# Mutating a minibinder against elongation factor Tu domain 2

The target was domain 2 of elongation factor Tu from Anaerocolumna aminovalerica.

Target sequence: MGIFNIFSKKEDISELGKYAFEMQIDDIFSLIPTGVVLVGIIRKGKIHTNSDIMIIDKNGKILHKKIVSAMEQFYKPVSFAKKGQAVAIKLDNITKEEINIGNYIVIE

Starting binder sequence: MEELIEEVKEKAKKLIEKYKNDPEALEAIIMPFAQPYLEIKYGGKLDIDHEEFVKELLKRIKQ

Co-folded model of the target and the binder:
Amino acid sequence: MGIFNIFSKKEDISELGKYAFEMQIDDIFSLIPTGVVLVGIIRKGKIHTNSDIMIIDKNGKILHKKIVSAMEQFYKPVSFAKKGQAVAIKLDNITKEEINIGNYIVIE
Amino acid sequence: MEELIEEVKEKAKKLIEKYKNDPEALEAIIMPFAQPYLEIKYGGKLDIDHEEFVKELLKRIKQ
């Protein structure tokens, strides 16, 4: 099980304590006519529908600022999700091509 | 159902590889992945029990 110690690199963006909420984007789906659904596992903090979030790259560069328009878990809309949970987060007015898998959703 | 399971398993291949040694994370992410994929592709017209689908999908991934 020594392989798990190699995952320390995925924590480089945190700078420990910089963000109250952190989730890495594991997959991206396009919505018609616009918008995306972002899927990931929440690493830190909690998020609500209508939260103001940022999307950052692996180096911490701010790419987008958006509002969570909806969230779902297990085919049910939810208004809240927290550390340890996986969630599908909907964002409006952004395209899949503007985001990459491995980017992060964060809240200050 | 079996054809859909293989389709989703193939589309989730990178997620399965990423979390292959973390079964709790894999179990957590696969349903939030499968739901938007199926809803977008099939427009919510699938006549399936979604809980049973995810259960079977997880079973096939573990094989």

All structures and outcomes here came from computational prediction, with nothing measured in an assay.

## Design 1: P32K, P36I, Y37L

The starting binder served as the first baseline. In its second helix, P32K replaced a proline resting on target A86, P36I a proline against target F29 and V37, and Y37L a tyrosine against target F29. The design came out far behind in the prediction. No reliable binding arrangement emerged, so contacts could not explain the loss.

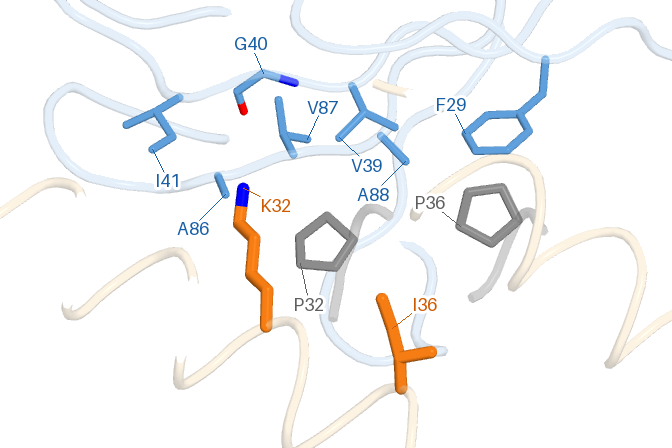
P32K and P36I overlaid on the baseline pose near target F29, V39 and A86, with old side chains gray, new ones orange and target residues blue. In every panel, a dashed line is a polar contact in that particular model; some don't hold up in repeat predictions, and the text doesn't count them.

## Design 2: K18I, A28S, A34E

K18I removed a first-helix lysine that hydrogen-bonded to target Q24 and formed a salt bridge with target D26. A28S and A34E changed alanines that grazed target A86 and Y75, respectively. The calculation strongly disfavored the combination and left its placement uncertain. Isoleucine cannot make the lysine's polar contacts, a plausible cost that was not tested separately.

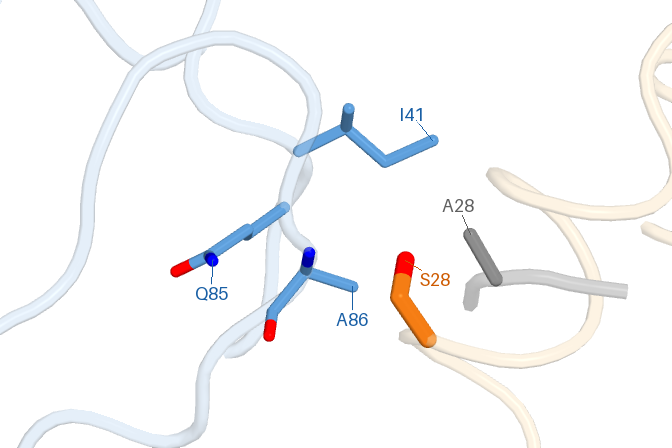
A28S overlaid on the baseline pose beside target I41, Q85 and A86.

## Design 3: Y19S, Q35N, E51D

Y19S removed a tyrosine that hydrogen-bonded to target D26 and lay against target I41. Q35N shortened a glutamine bonded to target E72 and the backbone of target Y75, while E51D changed a residue with no consistent contact. This design was expected to be a much weaker binder. It could not be placed reliably, perhaps because the shorter side chains fell short of their partners.

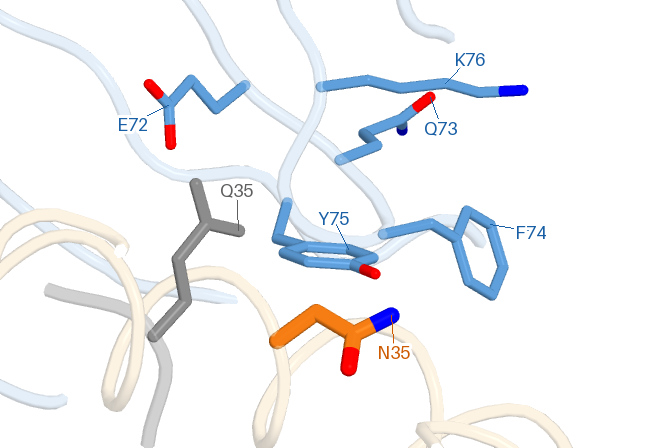
Q35N beside target E72, F74 and Y75.

## Design 4: P36I, I40S, H50P

P36I replaced the proline against target F29 and V37, I40S an isoleucine against target F29 and L31, and H50P a third-helix histidine against target Y75. The design came out ahead in the prediction and became the baseline.

Binder I36 additionally reached target A88, P50 touched both target F74 and Y75, and S40 only brushed target F29 and S30. Binder P32 gained contact with target V39, and binder Q35 now leaned on target F74 and hydrogen-bonded to its backbone. Fuller coverage of this nonpolar surface probably helped, although the credit belonged to the mutations as a group.

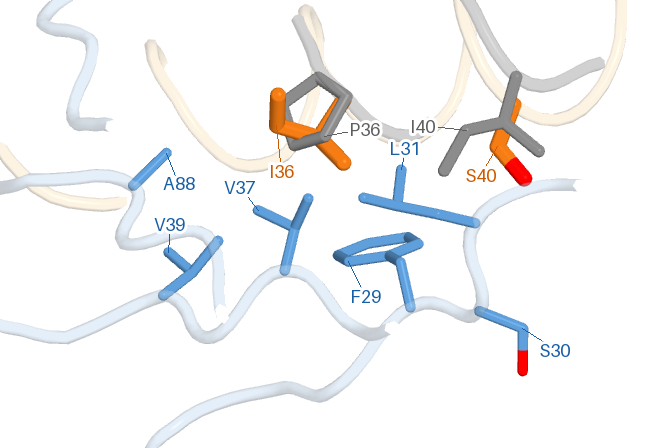
P36I and I40S near target F29, L31, V37 and A88.

## Design 5: K11L, L15K, V54L

K11L changed a lysine without a steady partner, L15K a leucine against target D26, and V54L a valine against target F74. The calculation heavily disfavored the result. A lysine near an aspartate might have seemed attractive, but no dependable complex was predicted, and the cause remained unresolved.

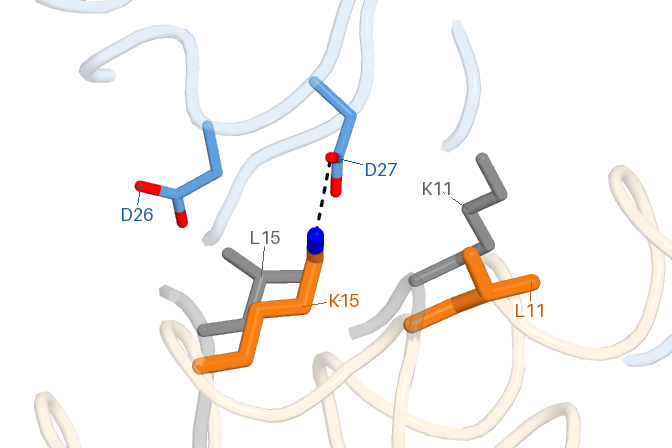
L15K and K11L with target D26 and D27.

## Design 6: Q35N, I36V, E51D

Q35N shortened the glutamine bonded to target E72 and the backbone of target F74 and Y75. I36V trimmed the isoleucine on target F29, V37 and A88, and E51D shortened a glutamate grazing target F74. The design fell behind in the prediction.

Binder N35 kept the bond to target E72 but lost the backbone bonds, and V36 no longer reached target A88. Binder P50 and V54 also lost target F74. Reduced reach probably loosened the fit.

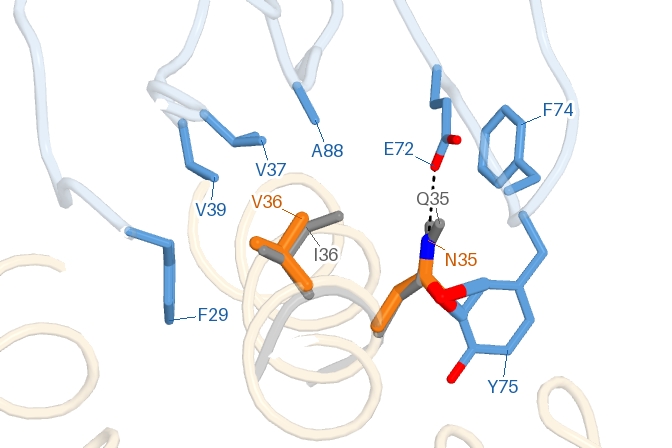
I36V and Q35N among target F29, V37, E72, Y75 and A88.

## Design 7: S40V

S40V alone replaced the serine that lightly touched target F29 and S30. A weaker binder was expected. The valine settled against target F29, but binder P50 and V54 lost contact with target F74. Extra bulk here may have shifted the binder, gaining a local contact at the third helix's expense.

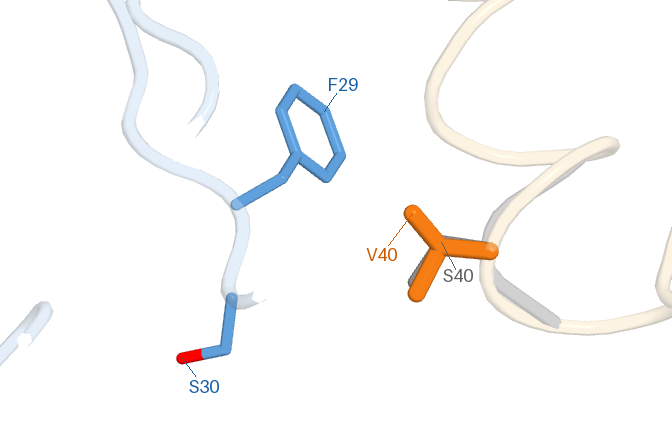
S40V beside target F29 and S30.

## Design 8: I29N

I29N changed a second-helix isoleucine lying across target D26, V39, G40 and I41. The design finished far behind in the prediction, without a trustworthy placement. Asparagine is similar in size but polar, and burying its amide against this largely nonpolar strand was probably costly.

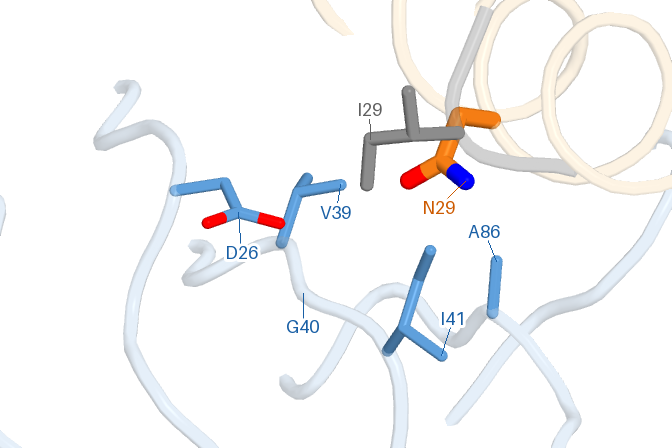
I29N near target D26, V39, G40 and I41.

## Design 9: A25S, M31A, E51D

A25S changed an alanine grazing target I41, M31A a methionine resting on target F74, and E51D the glutamate at the edge of that ring. The calculation strongly disfavored this design. Binder A31 still touched target F74, but P50, D51 and V54 did not. Thinner coverage of the ring was a likely cause.

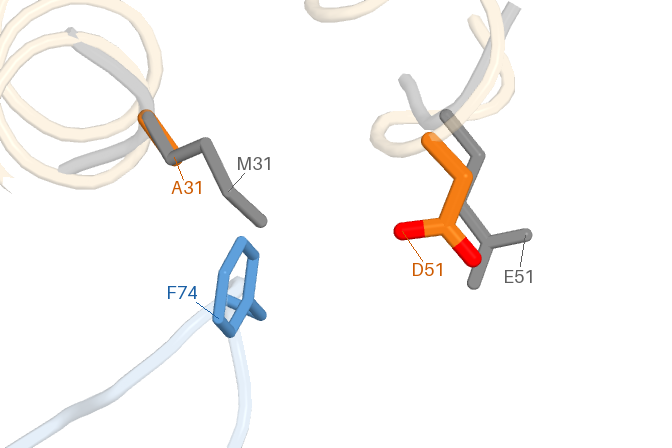
M31A and E51D around target F74.

## Design 10: K14E, S40N, V54A

K14E reversed a charge with no regular target contact, S40N enlarged the serine near target F29 and S30, and V54A shrank the valine on target F74. Predicted binding was much weaker. Binder N40 met target F29, but A54 and Q35 lost target F74, and P32 lost target A86. As in design 7, a gain at target F29 apparently did not offset losses elsewhere.

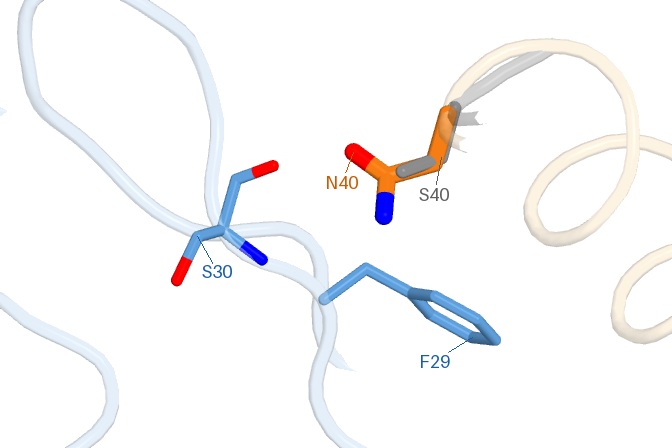
S40N beside target F29 and S30.

## Design 11: K18H, P50M, E51S

K18H replaced the lysine bonded to target Q24 and D26, close to the like charge of target R43. P50M replaced the proline on target F74 and Y75, and E51S the glutamate skimming target F74. The prediction put this design far behind and gave no reliable complex. Histidine, shorter and mostly neutral, may have been unable to sustain the salt bridge, though the other mutations could also have mattered.

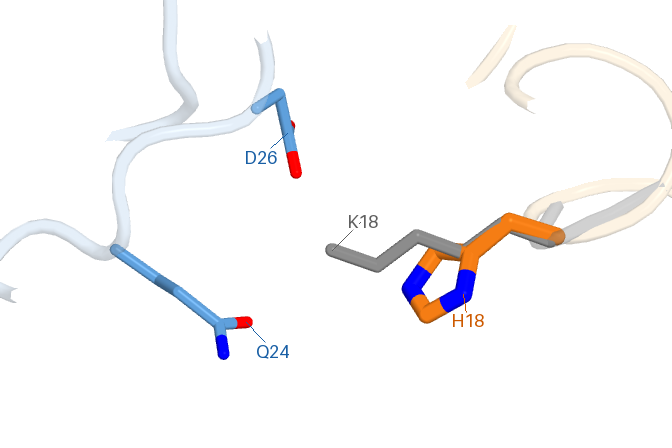
K18H overlaid on the baseline pose near target Q24 and D26.

## Design 12: I29R, I36M, Y37I

I29R replaced the isoleucine across target D26, V39, G40 and I41. I36M changed the contact with target F29, V37 and A88, and Y37I removed a ring touching target F29. The design was strongly disfavored by the calculation, and its position was uncertain. Since I29N alone had been damaging, a charge at binder position 29 was a reasonable suspect.

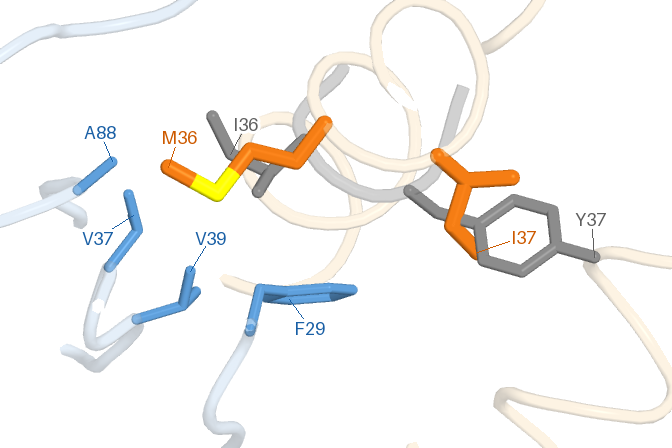
I36M and Y37I overlaid on the baseline pose near target F29, V37 and A88.

## Design 13: E39Q, P50Q, V54A

E39Q neutralized a glutamate that touched target Y75 and sat near the negative target E72. P50Q replaced the proline on target F74 and Y75, and V54A the valine on target F74. This was expected to be a far weaker binder. Binder Q50 kept only target Y75, and A54 had no steady contact. Lost packing on the aromatic loop probably outweighed any relief of repulsion.

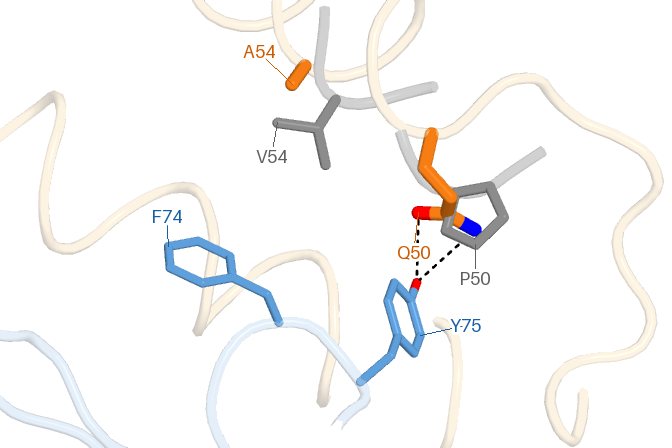
P50Q and V54A beside target F74 and Y75.

## Design 14: V54L

V54L added one carbon to the valine against target F74. The design came out far behind in the prediction, with no dependable placement. Leucine's longer, differently branched side chain may have fitted poorly beside the ring. This mutation alone could have accounted for design 5.

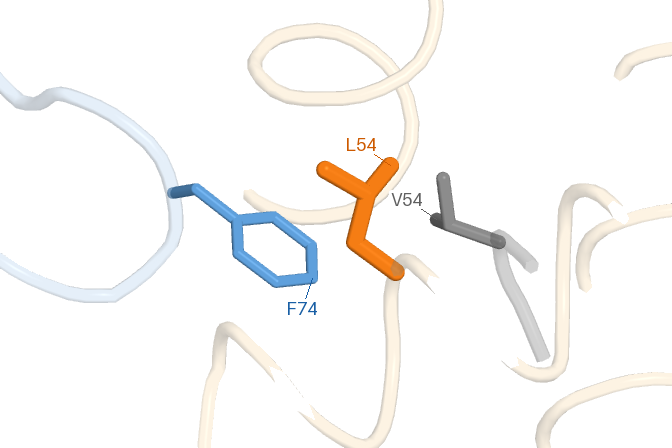
V54L beside target F74.

## Design 15: M31R

M31R exchanged the methionine on target F74 for arginine. The calculation strongly favored it, and it joined the baseline.

Binder R31 still lay against target F74, and binder E51 now pressed against that ring too. Arginine offers a long aliphatic stem and a flat, positive tip that can interact favorably with aromatic rings. Such a cation–π interaction might explain the gain, although the contacts did not establish one.

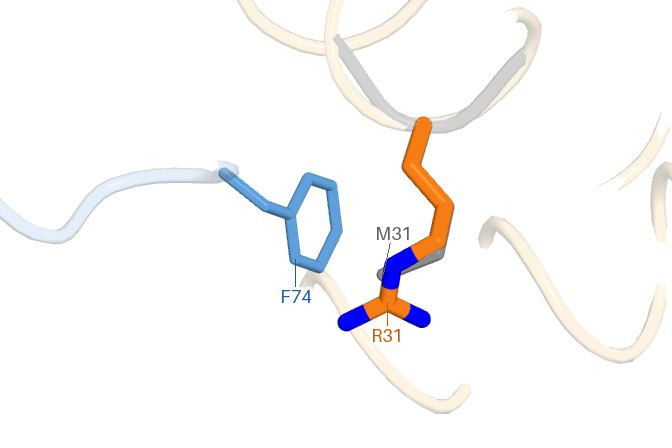
M31R beside target F74.

## Design 16: L15K, P50Q, V54L

L15K replaced the leucine on target D26, P50Q the proline on target F74 and Y75, and V54L the valine on target F74. Much weaker binding was predicted, and the complex could not be modelled reliably. V54L had already been harmful alone, so little could be inferred about its companions.

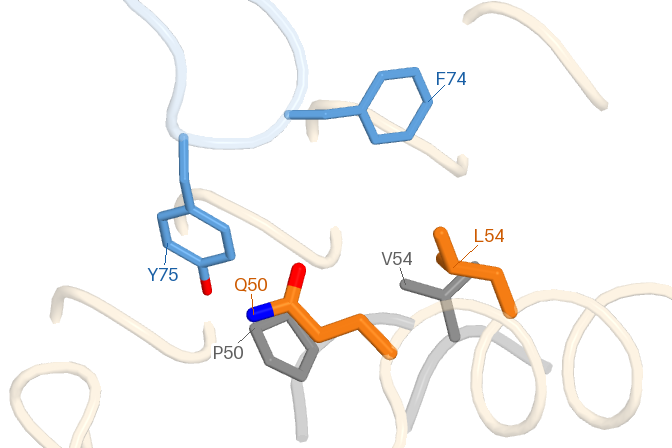
P50Q and V54L near target F74 and Y75.

## Design 17: L15N, P32I, I36Y

L15N changed the leucine on target D26, P32I the proline on target V39 and A86, and I36Y the isoleucine on target F29, V37 and A88. The design came out ahead in the prediction, and all three mutations entered the baseline.

Binder N15 hydrogen-bonded to target D27, and I32 added target V87 to the proline's partners. Binder Y36 kept the isoleucine's contacts, reached target L31 and hydrogen-bonded to target E72. Binder E39 lost target Y75 but also no longer sat near the like charge of target E72. Broader nonpolar packing and better polar pairing probably helped, though no mutation was isolated.

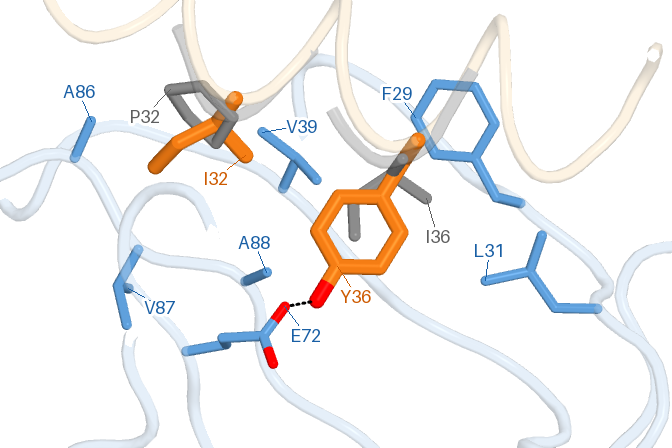
I36Y and P32I among target F29, L31, V39, E72 and V87.

## Design 18: Y19P, R31V, I32L

Y19P removed the tyrosine bonded to target D26 and resting on target I41. R31V shortened the arginine on target F74, and I32L reshaped the residue on target V39, A86 and V87. The calculation heavily disfavored the set.

Binder P19 made no steady contact, and K18 lost its bond to target Q24. Binder V31 still touched target F74, L32 added target Q73, and K14 gained a salt bridge to target D27. These additions apparently could not make up for losing the tyrosine and arginine.

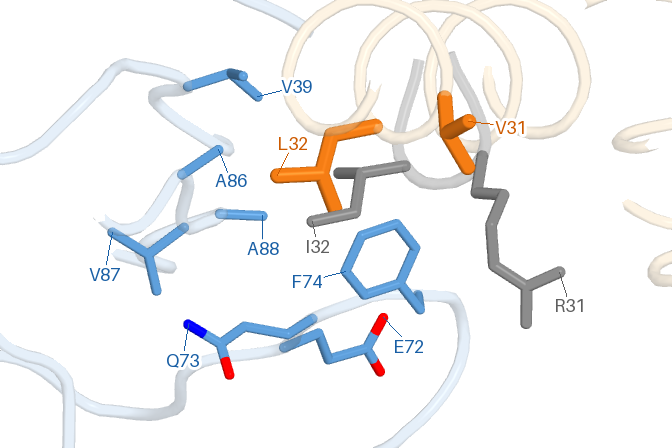
I32L and R31V near target V39, Q73, F74 and A86.

## Design 19: A28L, I29Y, Q35S

A28L enlarged an alanine grazing target A86, and I29Y replaced the isoleucine on target D26, G40 and I41. Q35S shortened the glutamine that touched target F74 and bonded to target E72 and the backbone of target Y75. The design was expected to bind far more weakly.

Binder Y29 hydrogen-bonded to target D27 but left target G40 and I41, while S35 kept only contact with target Y75. Binder N15 lost its bond to target D27, and V54 lost target F74. The glancing contacts of binder L28 probably offered little compensation.

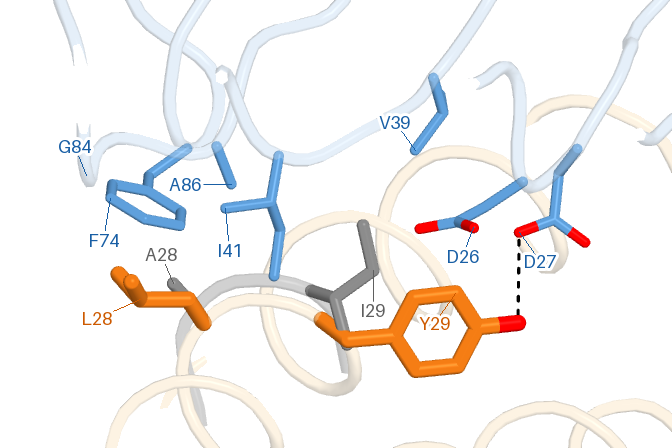
I29Y and A28L near target D26, D27, I41 and A86.

## What the predictions favored

Design 17 was the best overall and came out far ahead of the start in the prediction. It carried L15N, M31R, P32I, P36Y, I40S and H50P.

Final sequence: MEELIEEVKEKAKKNIEKYKNDPEALEAIIRIFAQYYLESKYGGKLDIDPEEFVKELLKRIKQ

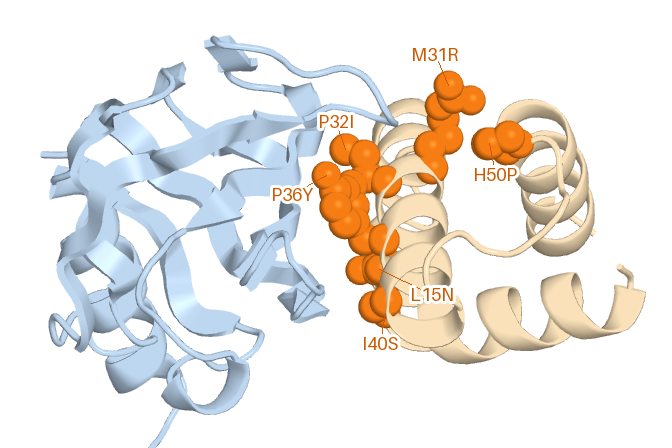
The final complex, with the target pale blue, the binder pale orange and side chains that differ from the start as orange spheres.

Across the target's strands, the predictions favored hydrophobic and aromatic side chains from the binder's second helix: I29 on target G40 and I41, I32 on target V39, A86 and V87, and F33, Y36 and Y37 around target F29. At the target's polar patch of Q24, D26 and D27, they favored the hydrogen-bond donors of binder N15, K18 and Y19, including the lysine's positive charge.

At the target's F74 and Y75 loop, the preferred arrangement combined binder R31, P50, E51 and V54 with Q35, which was long enough to bond to both target E72 and the loop backbone.

Single mutations gave the clearest predictions: favor arginine over methionine at binder position 31, and avoid polar asparagine at 29, leucine at 54, and valine in place of the small serine at 40. Combined mutations argued, less directly, against shortening binder Q35 or V54, replacing binder K18 or Y19, and gaining new contacts at the expense of those around target F74.